# Fitting a helical minibinder to a CheW-like domain

A site built mostly from β-strands poses a mixed chemical problem. Nonpolar side chains lie beside charged ones and backbone polar groups, and a binder pays for any polar group it takes away from water without offering a partner. The target here is a CheW-like domain-containing protein from Erythrobacteraceae, and the binder is a 68-residue minibinder.

Target sequence: MTGDLFLVAEIGGRTVAVPAADVASVSELEKTTAVPGAPEWIEGIGTQRSRALTVIDACKAIGIEGPDDGQVPDARCIVFVCEGHQYALRCDRILDVTPAESLSGEAPKGLGALWLTATAGVVETAFGPALRLDLPACVAGPDRIAA

Starting binder: SKEAIAKRIIKKLAKDYKKWKKRAIKKGKKPLSRKRWIRKVLLEYAYDGRITFEFAVFAVNVLMAMPN

A model of the two together, with the target as the first chain:
């Protein structure tokens, strides 16, 4: 039978997958305003239908190097709710919503602590294996590994 | 019903896919498969606000359960 549906995207050159059930919407945000003193992975506050969302730079949240300055991120953000608050995740590209199979077994070699702590598993997709992104880890940011 | 609405949209998109595929081949491009193209269009509809993301996901589930 068809596996669960996942939103497939790219972050930092890697294919990631988010369970579609965890995604509230995929949309372009209105104006995003930087917040003085916010952590580095928090791009600022954006709006969607007059509602405020905390905008997260996905690469910075994971703690990995972002794309070259000339590469423009996807205009669409992955909107989700975490602990009652609305967030928008800015990623490199949104690719598809498609069935995928969660894989069991070994963690990918050379993943590193930053990706490993931001990953909840591996999913086989039509785009090949994808890292199942842990959205709460993106909210927590790169300091999650300092514990 | 929600499923009936999704099937109507999918059937219309399947007809549109035939036209799109012919144009893609004529331009020398490798066409996407029918199901992958329809998934792409459904996601674009959600992005454009024509349907909700929740309905797009539901429609993809209906599409993927249908025969090829």
């Amino acid at each position: 039978m068809t596996g669960d549906l996942f939103l497939v995207a790219e972050i930092g050159g890697r294919t990631v997958a988010v369970p579609a059930a965890d995604v509230a919407s995929v949309s372009e945000l209105e104006k995003t305003t930087a917040v003085p003193g916010a952590p580095e992975w928090i791009e600022g506050i954006g709006t969607q239908r007059s509602r405020a969302l905390t905008v997260i730079d996905a690469c910075k949240a994971i703690g990995i190097e972002g794309p070259d300055d000339g590469q423009v991120p996807d205009a669409r953000c992955i909107v989700f709710v975490c602990e009652g608050h609305q967030y928008a995740l800015r990623c490199d590209r949104i690719l598809d919503v498609t069935p995928a199979e969660s894989l069991s077994g070994e963690a990918p070699k050379g993943l590193g602590a930053l990706w490993l702590t931001a990953t909840a598993g591996v999913v086989e997709t039509a785009f090949g294996p994808a890292l199942r992104l842990d959205l709460p880890a993106c909210v927590a940011g790169p300091d999650r590994i300092a514990a | 019903s929600k499923e009936a609405i999704a099937k109507r949209i999918i059937k219309k998109l399947a007809k549109d896919y035939k036209k799109w595929k012919k144009r893609a081949i004529k331009k020398g491009k490798k066409p996407l498969s029918r199901k992958r193209w329809i998934r792409k269009v459904l996601l674009e509809y959600a992005y454009d606000g024509r349907i909700t993301f929740e309905f797009a996901v539901f429609a993809v589930n209906v599409l993927m359960a249908m025969p090829n």

All structures and outcomes here are computed predictions, not measurements.

The starting design, our initial lead, uses helices 2 and 3. On helix 2, binder Arg39 forms a salt bridge with target Asp96, Leu43 rests against the same aspartate, and Tyr47 meets target Ser27, Glu28 and Arg76. On helix 3, binder Phe53 lies over target Val23, Ser25, Val26 and Val97, while Val57, Val60 and Met64 between them cover target Leu5, Ala20 and Pro99.

## F53G

The call on F53G is far worse predicted binding than the starting design. Glycine removes the ring lying over target Val23, Ser25, Val26 and Val97, and the mutant has no reliable placement on the target. Lost nonpolar burial is the likely cause, although glycine may also loosen helix 3.

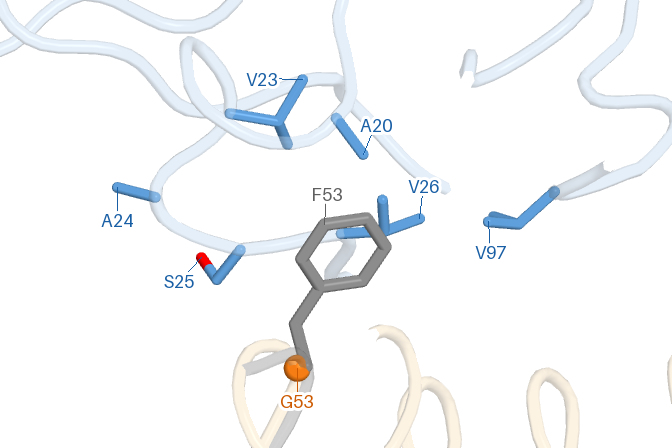
F53G laid onto the earlier design's pose, with the old side chain gray, the new residue orange and target residues, including Val23, Val26 and Val97, blue. Only one of the repeated predictions is pictured each time, with dashes for its possible hydrogen bonds; some don't hold up in repeat predictions, and the text doesn't count them.

## L43M/E54Q

L43M/E54Q is a probable improvement on this target. On helix 2, Met43 contacts target Val97 where leucine contacted Asp96. On helix 3, Glu54 had no consistent partner, whereas Gln54 hydrogen-bonds to the backbone of target Ala20 and Val23. An amide can donate hydrogen bonds to backbone carbonyls, which a carboxylate cannot.

The binder also shifts. Its Tyr47 leaves target Ser27 and Glu28 for Val26, its Arg39 gains target Pro99, and its Phe53 gains target Ala24. This comparison cannot divide the credit, and both mutations go forward as the current lead.

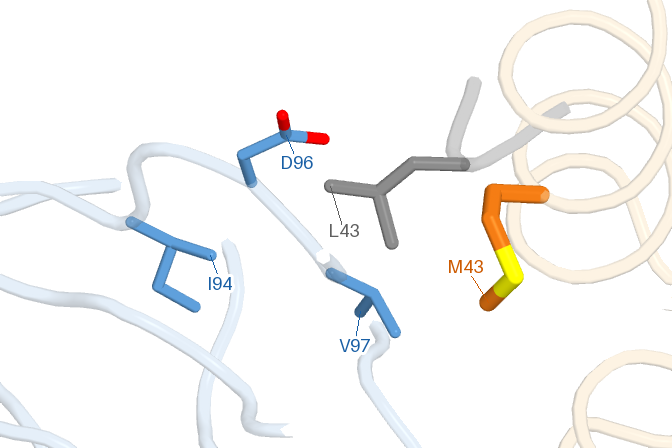
L43M with target Ile94, Asp96 and Val97.

## R39Q/F53Y

R39Q/F53Y is predicted to underperform the current lead by a wide margin. No dependable complex emerges. Glutamine lacks the charge that binder Arg39 pairs with target Asp96, and tyrosine at 53 brings a hydroxyl to a valine-rich patch of the target. Either change could be responsible.

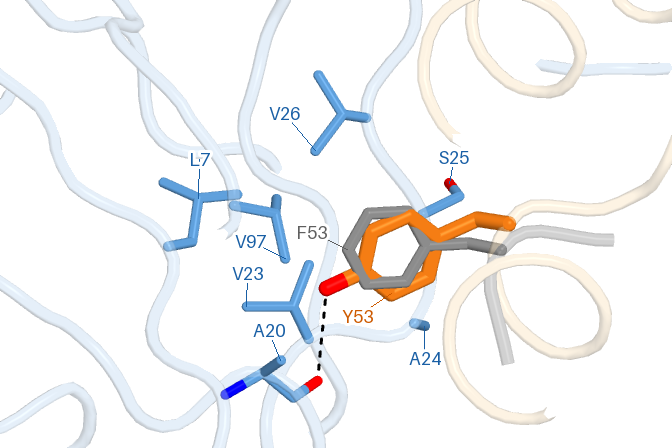
F53Y with target residues including Leu7, Val23, Val26 and Val97.

## V57M

For V57M, the direction of predicted binding is sharply downward. Binder Val57 sits against target Ala20, and with methionine there the binder finds no convincing position. Helix 3 may pass too close to the target to accommodate a longer side chain.

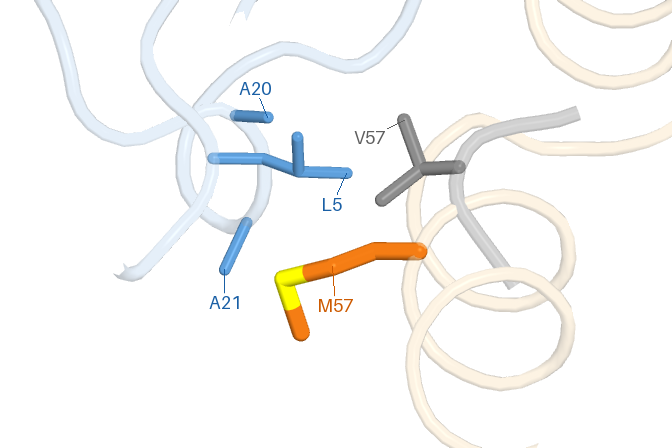
V57M with target Leu5, Ala20 and Ala21.

## Q54L

Relative to the current lead, Q54L seems to strongly disfavor complex formation in the model. Leucine is similar in size to glutamine but cannot hydrogen-bond to the backbone of target Ala20 and Val23, and the docking becomes uncertain. This single mutation suggests that the amide at binder position 54 matters.

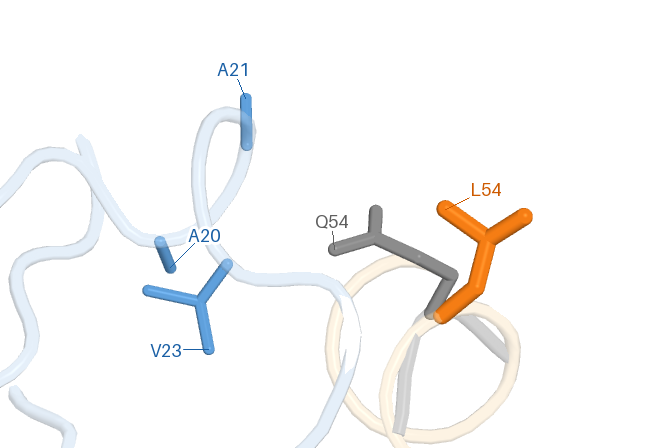
Q54L laid onto the earlier design's pose, with target Ala20, Ala21 and Val23.

## R39T

Compared with the current lead, R39T is judged worse in predicted binding. Binder Arg39 pairs with target Asp96, hydrogen-bonds to the Val97 backbone and lies along Thr98 and Pro99. Threonine only grazes Val97, presumably lacking both reach and charge. A contact gained between binder Asn61 and target Leu5 does not make up the loss.

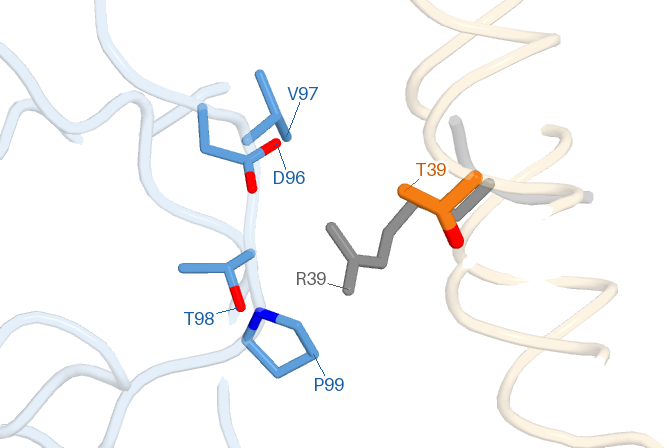
R39T with target Asp96, Val97, Thr98 and Pro99.

## F53M

The computed call on F53M is far worse. Methionine keeps binder position 53 nonpolar, yet no well-defined complex results. The surface from target Val23 to Val26, together with Val97, appears to need the broad, rigid shape of phenylalanine as well as its hydrophobicity.

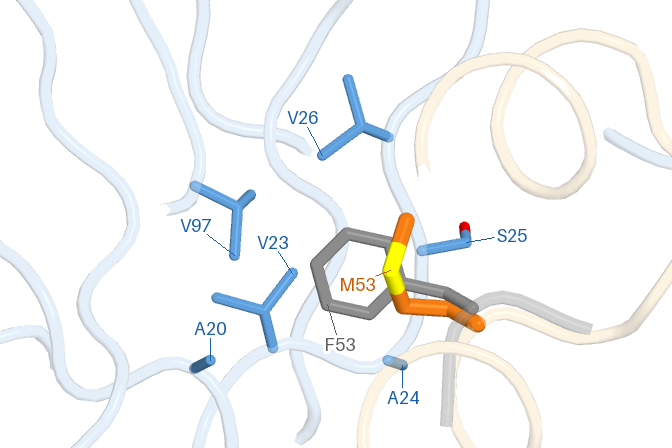
F53M laid onto the earlier design's pose, with target residues including Val23, Ser25, Val26 and Val97.

## M43E/N61F

M43E/N61F is a probable impairment, and the predicted loss is large. Glutamate puts a negative charge where binder Met43 touches target Val97, next to acidic Asp96. Phenylalanine adds bulk on helix 3, where Asn61 only brushes target Leu5. Repulsion and crowding are both plausible, but the mutant cannot be placed reliably and neither effect is isolated.

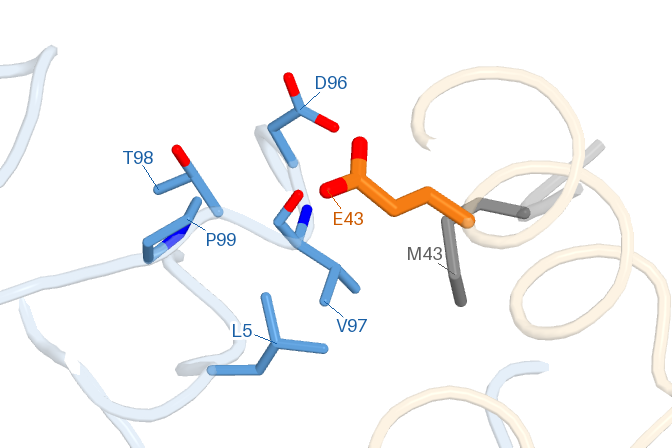
M43E with target residues including Asp96, Val97 and Thr98.

## Q54I/V60Q

Q54I/V60Q falls far behind the current lead in modelled binding. Isoleucine cannot reproduce the hydrogen bonds from binder Gln54 to the target backbone, and glutamine at 60 sets a polar group against target Leu5. No trustworthy arrangement is found. Since losing the amide was already costly in Q54L, this says little about V60Q alone.

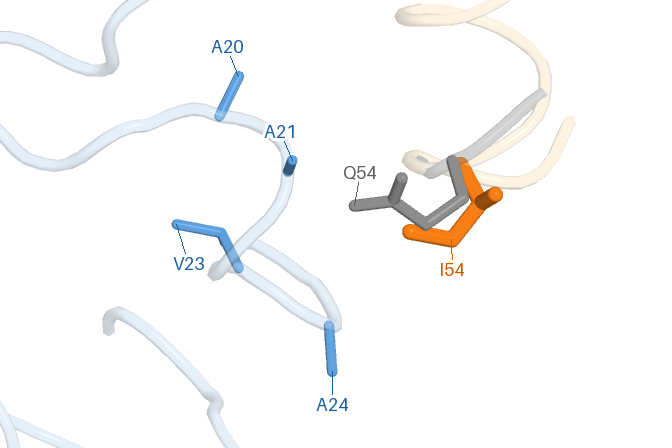
Q54I laid onto the earlier design's pose, with target Ala20, Ala21, Val23 and Ala24.

## R39K/Q54M

With R39K/Q54M, expected binding heads steeply downward. Lysine keeps the charge facing target Asp96 but lacks arginine's flat, branched set of donors, while methionine removes the amide facing target Ala20 and Val23. The binding mode is unresolved, and the change at 54 could be enough to explain that, so lysine at 39 remains an open question.

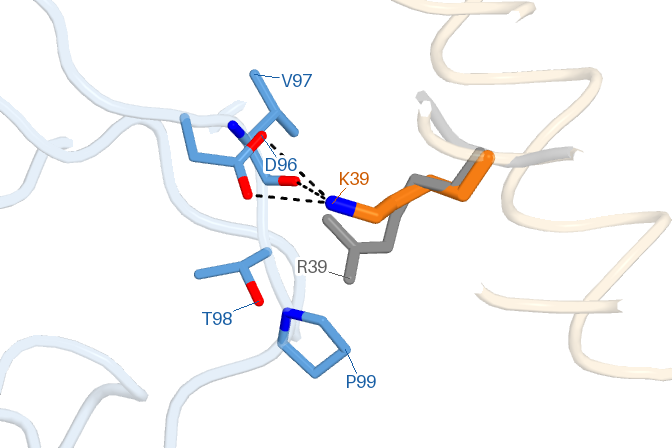
R39K with target Asp96, Val97, Thr98 and Pro99.

## Y47S

Relative to the current lead, Y47S is predicted to favor complex formation. On helix 2, Tyr47 leans on target Val26, whereas Ser47 hydrogen-bonds to that residue's backbone. Binder Met43 now reaches target Val26 too, and binder Asn61 settles against target Leu5, although binder Arg39 loses target Pro99.

A reasonable inference is that the small hydroxyl side chain satisfies a backbone group while letting the helix sit more snugly. Y47S joins L43M/E54Q in the current lead.

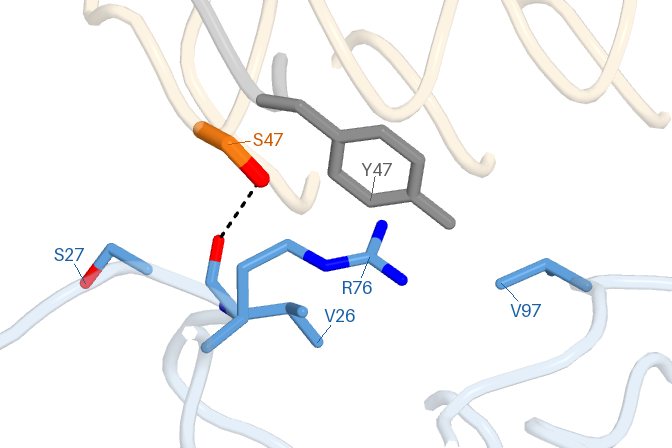
Y47S with target Val26, Ser27, Arg76 and Val97.

## V57Q

Set against the current lead, V57Q is judged far worse in computed binding. A longer, polar side chain replaces the valine touching target Ala20, and the binder no longer docks convincingly. Nonpolar methionine also fares badly here, so size or shape may matter as much as polarity.

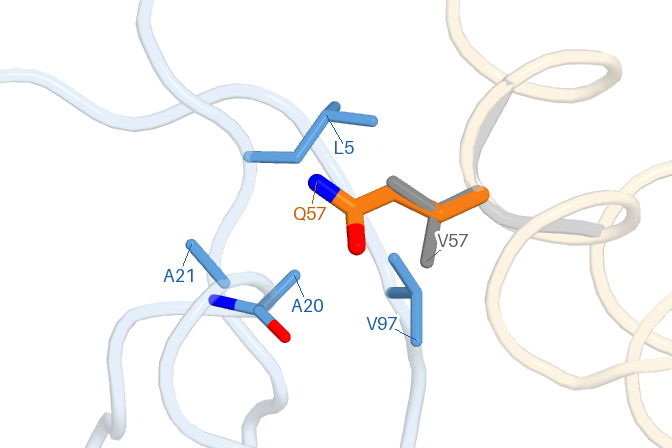
V57Q laid onto the earlier design's pose, with target Leu5, Ala20, Ala21 and Val97.

## A46P

For A46P, the predicted verdict is far worse. Binder Ala46 hardly contacts target Val26, so contacts do not explain why the mutant lacks a reliable placement. Proline has no backbone NH and probably distorts helix 2, which carries Arg39, Met43 and Ser47.

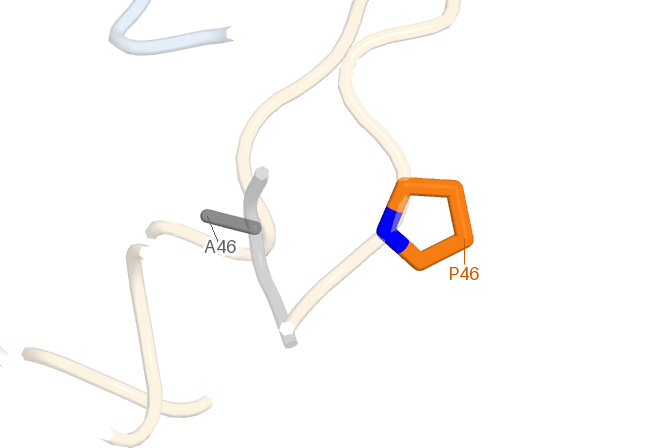
A46P laid onto the earlier design's pose, with no target residue close enough to draw.

## R36E/M43I

R36E/M43I is a probable impairment of modelled binding. On helix 2, Arg36 touches target Phe127, but glutamate finds no lasting partner. Binder Ile43 keeps target Val97 and loses Val26. Elsewhere, binder Lys40 gains a salt bridge with target Asp96, while binder Asn61 leaves target Leu5. The cost could come from charge reversal, from a poorer fit of branched isoleucine, or from both.

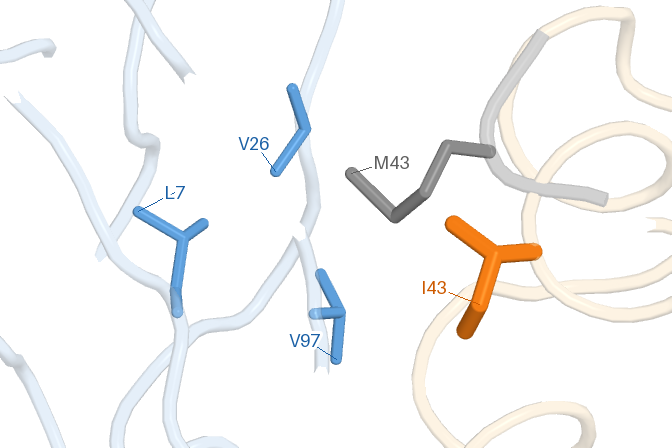
M43I with target Leu7, Val26 and Val97.

## R36H/V57I

R36H/V57I sends predicted binding sharply downward. Binder His36 loses target Phe127, while Ile57 keeps target Ala20 and adds Leu5. Binder Arg39 regains target Pro99, but Met43 loses target Val26, Asn61 loses target Leu5, and Gln54 loses its hydrogen bond to target Val23.

The extra carbon at 57 may prop the helix away from the target, though R36H could contribute as well. A mutated residue can gain a contact while the interface as a whole suffers.

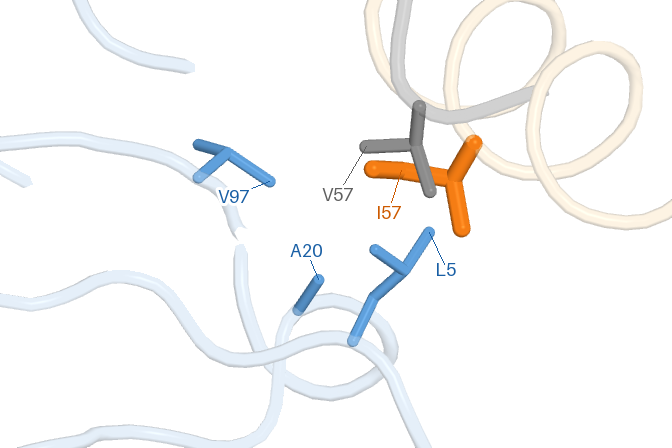
V57I with target Leu5, Ala20 and Val97.

## M43L

Relative to the current lead, M43L seems to favor the modelled complex. Binder Leu43 keeps methionine's contacts with target Val26 and Val97 and adds Asp96, and binder Val60 now reaches target Val97. Leucine's compact fork may fill this space better, and it is kept.

This restores the starting residue, hinting that E54Q drove the earlier joint gain. However, Ser47 has since changed the surroundings, so the preference at 43 could depend on context.

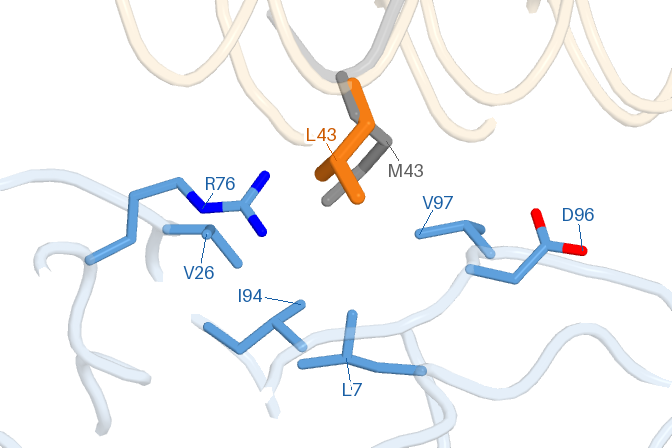
M43L with target residues including Val26, Asp96 and Val97.

## The final design: E54Q/Y47S

The best design overall differs from the start only by E54Q/Y47S. Its predicted binding is far better, and its interface is modelled with confidence.

Final binder: SKEAIAKRIIKKLAKDYKKWKKRAIKKGKKPLSRKRWIRKVLLEYASDGRITFQFAVFAVNVLMAMPN

Some partners differ from those in earlier models. Binder Gln54 hydrogen-bonds to the backbone of target Ala24, and Ser47 also touches target Arg76. Binder Arg36 hydrogen-bonds to the backbone of target Leu95 and joins Arg39 in pairing with target Asp96.

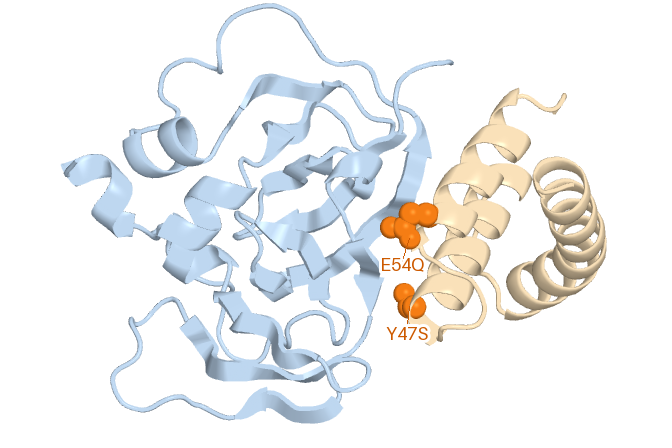
The whole final complex, with the target pale blue, the binder pale orange and the side chains changed by E54Q/Y47S as orange spheres.

## What this target wants from a binder

The predictions favor a closely fitted nonpolar center, with phenylalanine at binder position 53 over target Val23, Val26 and Val97, leucine at 43, and a small valine at 57 against target Ala20 and Leu5. Binder Val60 and Met64 extend that surface, though neither is tested alone.

Around the center, they favor side chains that hydrogen-bond to the target backbone: glutamine at 54, serine at 47 and arginine at 39, which also complements target Asp96. Arginine at 36 looks useful, but it is only changed alongside other mutations.

They argue against removing the ring at 53, lengthening the side chain at 57, making 54 nonpolar, putting a short neutral residue at 39, or introducing proline into helix 2. With less certainty, they also discourage acidic residues near target Asp96.